# Reviewing a nanobody against a bacterial opine dehydrogenase domain-containing protein

An arginine stands out from this site on a bacterial opine dehydrogenase domain-containing protein, its long, charged side chain projecting from a helix that continues into a run of alanines. Loops bearing prolines and glycines lie nearby.

Target sequence: MNPIVHPPGVLLNAGRVERSRGEFYFYEEGVTPGVVKVIEGLDRERLALGAAYGIALTPVAEGFAKAGFGPRGDLWSVINGSRMLTALRAPGQLDTRWLTEDIPYGLATWTALAEKIGVEMPVARSLIALGSALLGRDFEAERRDLRALGIDNLPVESLARYLETGGKE

Starting nanobody: QVQLQESGGGLVQAGGSLRLSCAASGSISSKPIWTWYRQAPGKQREWVATMVNTGAIAYASSVEGRFTLSRDNAKNTVYLQMNSLKPEDTAVYYCNLYQGILDYWGQGTQVTVSS

This is the structural model for those sequences.
């Protein structure tokens, strides 16, 4: 699950996913400079949310570089310098776990946490609304229940995991 | 519409201090996100510290305990107090303001820490 990259990439290429049934390279062809700007805005919002909860999150470009995806640099350079990422194919349809998990369990959970502590996430909210409209689902309603998560007692490491991956790994 | 001006960089010996300023002209929203980055020649831009509208601040582990981020809302200015400076802190320091889904960047100010 990668809520920072997958929802923006898929949603901003939705017509191409449907028309071509995913017959294109997701990063090389789909995550273009304009899409990267949306991802970077979302990452600013995520990092601000982390700061509000006292957590120093790793910027997405630094995380990719540390994981060995491409050279060190800005997000555009990291992605386009990676032989592994540039060879990855797009999903074959919009009903993909890259939306149906990453939106409700990543983005929608993040915006709920942000609302509780007074941080705005306008890019995140826009992606949730767009994905919900595209798939005819209320992804806000499908999010993780903050009360069931025990947000007031959540260990810092668990909260950081939610803010990095949407709760997996 | 917003322009950022960094200042306060310079040459300092290891163990010394500098105070960087980032002054904004134009309208600042009620929920700004202020971030300092730095970049040394040939290296990746490194996140340093972020302050959110609530006043909460997060620091990179490499600077925590030595750097302090603060703000003066009346002057639309944020400050980065840098103490116990090391040669590894040598970089161009950039101020970023994120508001209304837009990033605003300053031109940067050079900090050089001699050994």

All structures and outcomes here come from computation, and none from measurement. Numbering is sequential along each chain and follows no antibody scheme.

Initially, binder Asp103 forms a salt bridge with that arginine, target Arg44, and binder Tyr98 lies against it. Binder Ile33, Val52, Ala56 and Ala58 cover the helix's alanines. Every edit is to the binder, and each mutant is built on the best design so far, called the working design.

## Mutant 1

Lys31→Asn + Thr50→Val is neutral in silico, so the working design stands. In CDR1, Asn31 keeps the lysine's contact with target Glu120 and adds a hydrogen bond. In CDR2, Val50 only grazes target Ala51, as threonine does. Two losses may offset the new bond: binder Trp47's backbone hydrogen bond to target Glu62, and binder Val52's packing against target Ala52.

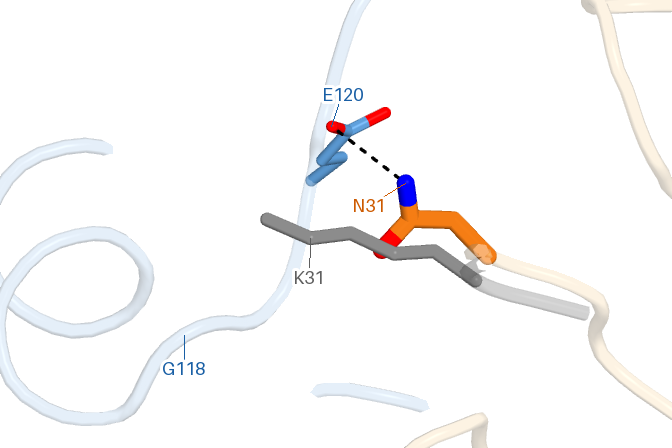
Lys31→Asn beside target Gly118 and Glu120, with the old side chain gray, the new one orange and target residues blue. In every panel, a dashed line is a polar contact in that particular model; the discussion ignores those that don't recur across predictions.

## Mutant 2

Ala58→Leu + Tyr59→Gly + Asp103→Trp is predicted to destabilize the complex severely, and no reliable binding arrangement emerges. Leucine may be too large where binder Ala58 meets target Ala51 and Ala56, and tryptophan cannot keep the salt bridge to target Arg44. Binder Tyr59 hardly reaches the target, but glycine there could loosen CDR2. These possible causes cannot be separated.

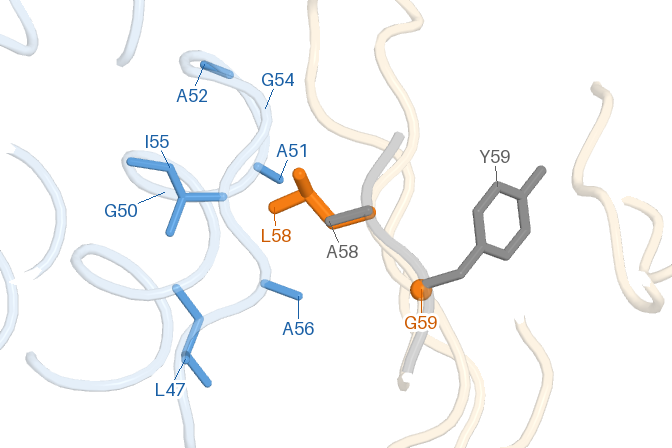
Ala58→Leu + Tyr59→Gly, overlaid on the working design's pose, near target Ala51, Ile55 and Ala56.

## Mutant 3

Thr50→Asp + Val52→Phe brings a large predicted loss, leaving the binder's placement uncertain. In the working design, Val52 rests on target Ala48 and Ala52, while Thr50 brushes target Ala51. A phenyl ring may not fit so close to the helix, and these alanines offer no partner for an aspartate's charge.

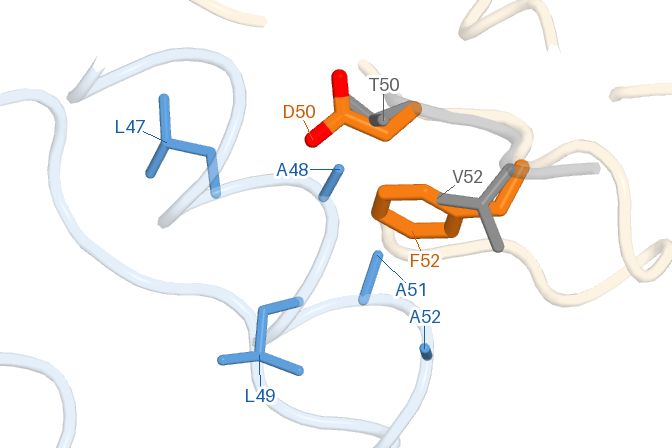
Val52→Phe + Thr50→Asp, overlaid on the working design's pose, near target Ala48, Ala51 and Ala52.

## Mutant 4

Ala58→Ser + Asn96→Gln is expected to reduce affinity sharply. With no dependable model of the complex, only the old contacts offer clues. Serine brings a hydroxyl to the nonpolar contact with target Ala51 and Ala56, while glutamine lengthens a CDR3 side chain that just reaches target Arg44. Either could disturb the fit.

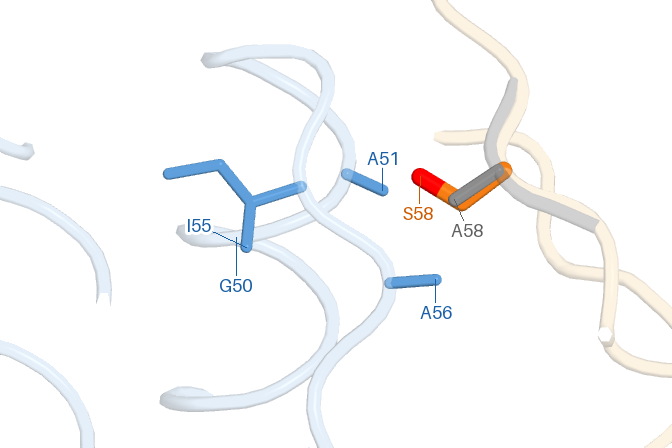
Ala58→Ser, overlaid on the working design's pose, near target Ala51 and Ala56.

## Mutant 5

Ile33→Leu + Ala56→Ser underperforms by a wide margin in silico. Leu33 retains the contact with target Ala48 and also reaches target Arg44. Ser56 only skims target Ala51 and Ala52, whereas alanine sits against the latter, and binder Trp47 loses its bond to target Glu62. These modest changes do not fully explain so large a drop.

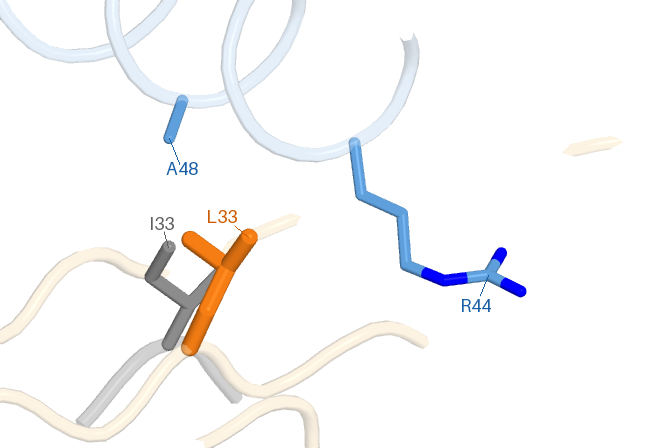
Ile33→Leu with target Arg44 and Ala48.

## Mutant 6

Ile57→Thr + Ile101→Val is predicted to stabilize the complex and becomes the working design. In CDR3, Val101 covers target Pro122 and Val123 as isoleucine does, so the smaller hydrophobe appears sufficient. Position 57 stays in marginal contact with target Ala51, and threonine may suit it by exposing less nonpolar surface. The contacts themselves do not explain the gain.

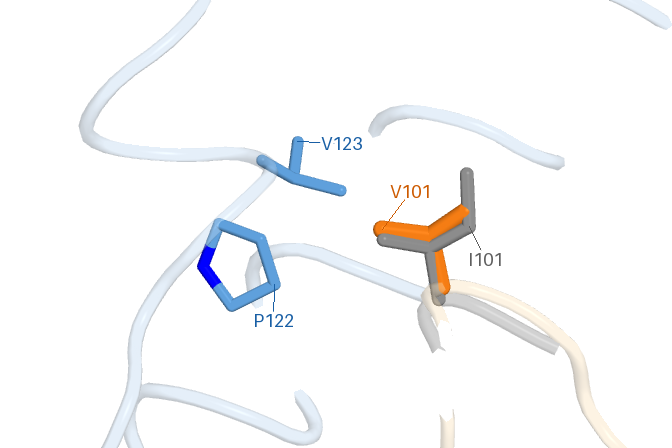
Ile101→Val with target Pro122 and Val123.

## Mutant 7

For Lys31→Arg + Asn96→His, the predicted effect is strongly negative. Arg31 adds a salt bridge to the existing contact with target Glu120, and His96 lies against target Arg44, as Asn96 does in the working design. Binder Trp47's bond to target Glu62 disappears, but that also happens in neutral mutant 1. The cause is unclear, although this result and mutant 4 are both consistent with limited room at position 96.

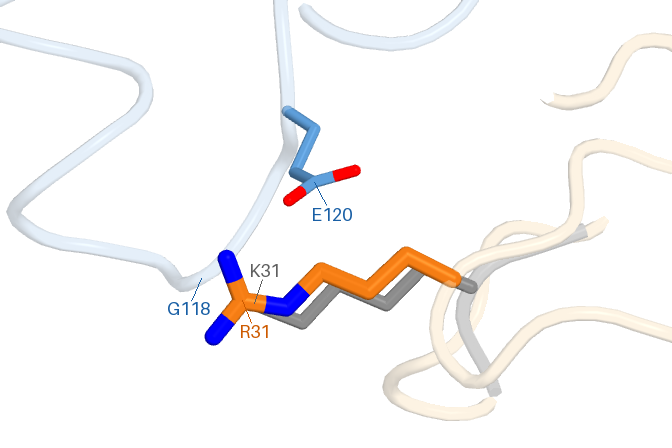
Lys31→Arg with target Gly118 and Glu120.

## Mutant 8

Thr54→Asp + Ala56→Gly yields a predicted gain, and both edits are carried forward. Asp54, like threonine, only grazes target Ile117. Gly56 gives up close packing against target Ala52, but neighboring Thr57 gains a backbone-to-backbone hydrogen bond with target Ala51. Removing the methyl group may let CDR2 settle closer to the helix.

Elsewhere, binder Lys31 replaces Asn53 in bonding to the backbone of target Gly118. Binder Gln44 and Asp103 lose their packing against target Arg72 and Arg44, respectively, though the salt bridge survives.

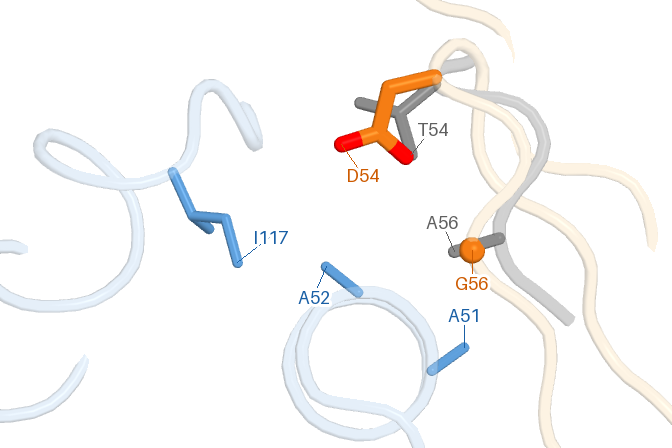
Ala56→Gly + Thr54→Asp with target Ala51, Ala52 and Ile117.

## Mutant 9

Pro32→Ala + Thr50→Val is expected to reduce affinity. Thr50 by now sits firmly against target Ala51, whereas valine only brushes target Leu47 and Ala51. Binder Thr57 loses its backbone bond, and binder Trp47 its interactions with target Ala56 and Glu62. Contacts regained by binder Asn53 and Asp103 apparently do not compensate. Position 32 has no lasting target contact in either form, though losing proline could loosen CDR1.

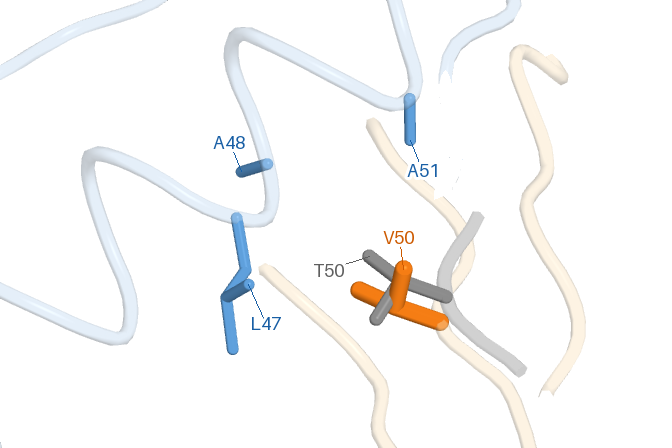
Thr50→Val with target Leu47, Ala48 and Ala51.

## Mutant 10

Gly56→Tyr + Asp103→Leu is predicted to destabilize the complex greatly. Tyr56 gains packing against target Ala52, but binder Thr50 and Val52 lose theirs against target Ala51 and Ala52, and Thr57's backbone bond breaks, as though the ring props CDR2 away. Leu103 lies against target Glu40 and Arg44 without the aspartate's charge. A new hydrogen bond from binder Asn96 to that arginine does not rescue the mutant.

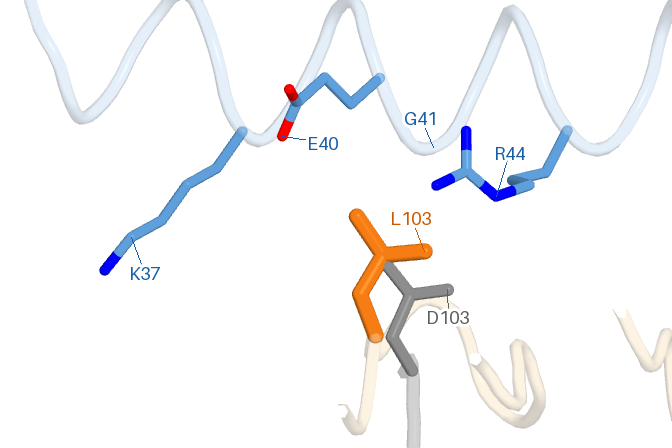
Asp103→Leu with target Lys37, Glu40, Gly41 and Arg44.

## Mutant 11

Asp54→Tyr + Gly56→Val + Thr57→Tyr underperforms badly in silico. Tyr54 loses the faint contact with target Ile117. Val56 meets target Ala52, which binder Val52 no longer covers, and Tyr57 lacks the backbone bond to target Ala51. Binder Asn53 regains its hydrogen bond while Trp47 loses its own. As in mutant 10, bulk at position 56 may hold the backbone off the helix.

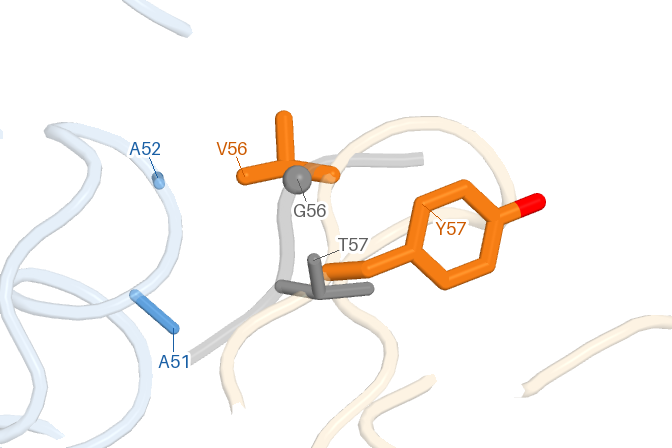
Gly56→Val + Thr57→Tyr with target Ala51 and Ala52.

## Mutant 12

Asp54→Gly + Ala58→Met produces a large predicted loss, and the binder shifts on the target. Met58 contacts target Leu47 instead of Ala51 and Ala56, while Gly54 makes no lasting contact. Binder Ile33 moves from target Ala48 to Arg44, binder Gln44 moves from target Gly73 to Ser77, and binder Trp47 leaves target Ala56. Methionine probably cannot fit the space that alanine fills.

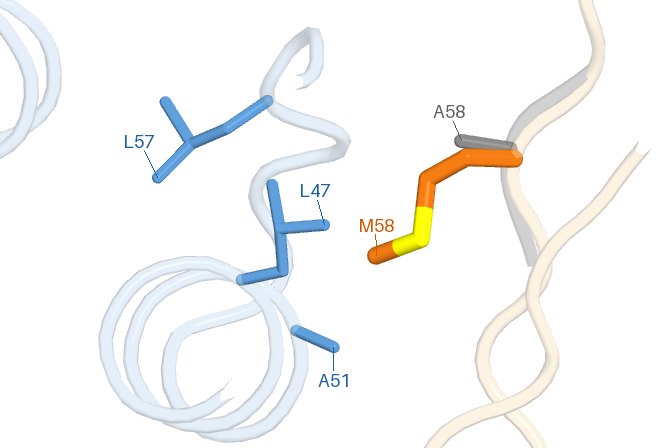
Ala58→Met with target Leu47, Ala51 and Leu57, the old binder overlaid on the new pose.

## Mutant 13

Ile33→Pro + Asp103→Thr is expected to reduce affinity steeply, and the binder cannot be placed with confidence. Proline replaces the side chain covering target Ala48 and could distort CDR1, especially directly after Pro32. Threonine removes the charge that pairs with target Arg44. Either edit might account for the result.

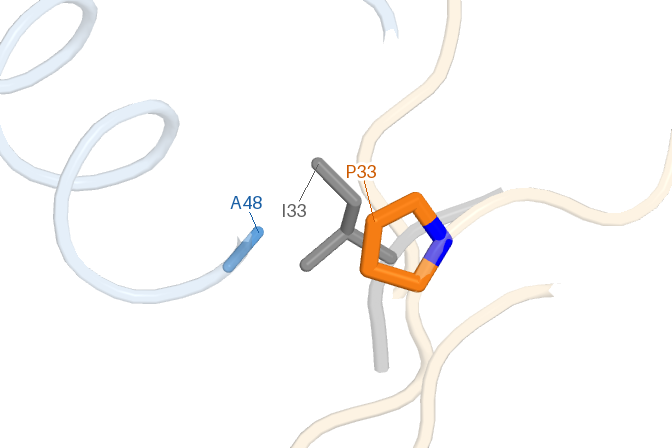
Ile33→Pro with target Ala48.

## Mutant 14

Ile28→Val + Asp54→Thr + Gly100→Asn outperforms the working design in silico and replaces it. The restored Thr54 lightly touches target Ala52, Gly118 and Val119 as well as Ile117. Binder Asn53 takes back the bond to target Gly118 from Lys31, which now forms a salt bridge with target Glu120. Removing a negative charge near that acidic loop may help. Positions 28 and 100 make no persistent target contact before or after, but could contribute indirectly.

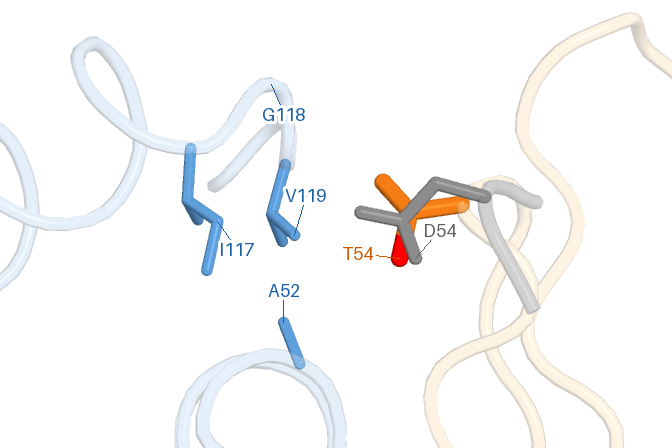
Asp54→Thr with target Ala52, Ile117, Gly118 and Val119.

## Mutant 15

Pro32→Ala + Thr50→Val + Thr54→Asp has a negative predicted effect. Position 32 stays clear of the target, Val50 trades firm contact with target Ala51 for glancing ones along the helix, and Asp54 reaches only target Ile117. Binder Asn53, Thr57 and Tyr98 lose their hydrogen bonds to the backbone of target Gly118, Ala51 and Gly41. The echo of mutant 9 implicates the shared edits, without separating them.

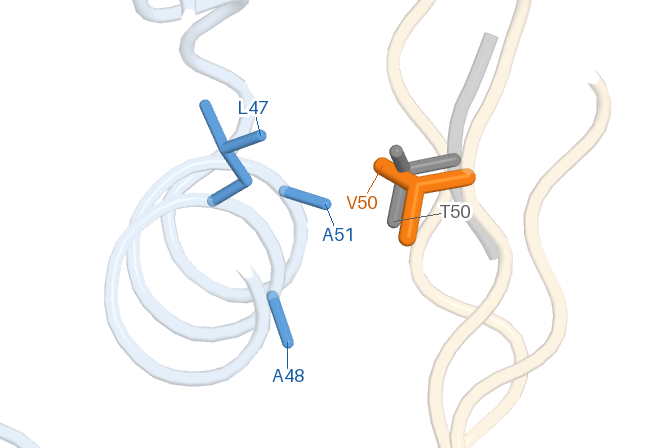
Thr50→Val with target Leu47, Ala48 and Ala51.

## What this target wants

The best design is mutant 14, a large predicted gain over the start. It carries Ile28→Val + Ala56→Gly + Ile57→Thr + Gly100→Asn + Ile101→Val, and its interface is modelled with confidence.

Final sequence: QVQLQESGGGLVQAGGSLRLSCAASGSVSSKPIWTWYRQAPGKQREWVATMVNTGGTAYASSVEGRFTLSRDNAKNTVYLQMNSLKPEDTAVYYCNLYQNVLDYWGQGTQVTVSS

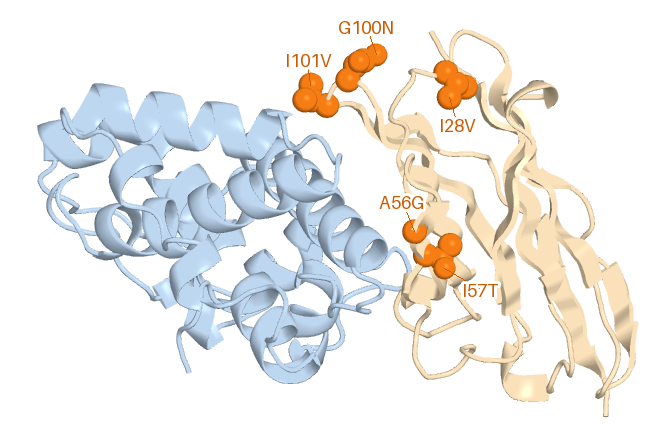
The final complex, with the target pale blue, the binder pale orange and side chains that differ from the start as orange spheres.

Around target Arg44, the predictions favor an acid and aromatic rings. Binder Asp103 supplies the salt bridge, framework Tyr37 adds packing and a hydrogen bond, and Tyr98 lies alongside, bonding to target Gly41 and Glu45.

Over the helix's alanines, they favor a close fit from compact binder residues: Ile33, Thr50, Val52 and Ala58, with Gly56 beside the backbone bond from Thr57 to target Ala51. At the edges, binder Trp47 covers target Ala56 and Pro59, and binder Val101 covers target Pro122 and Val123. Binder Lys31 and Asn53 provide charged and polar partners for target Glu120 and Gly118.

The predictions disfavor mutants that enlarge binder positions 52, 56, 58 or 96, replace Ile33, remove the acid at 103, or pair Ala32 with Val50. Every mutant combines edits, so these preferences remain inferences, but together they favor keeping CDR2 close to the helix and the target's arginine paired with an acid.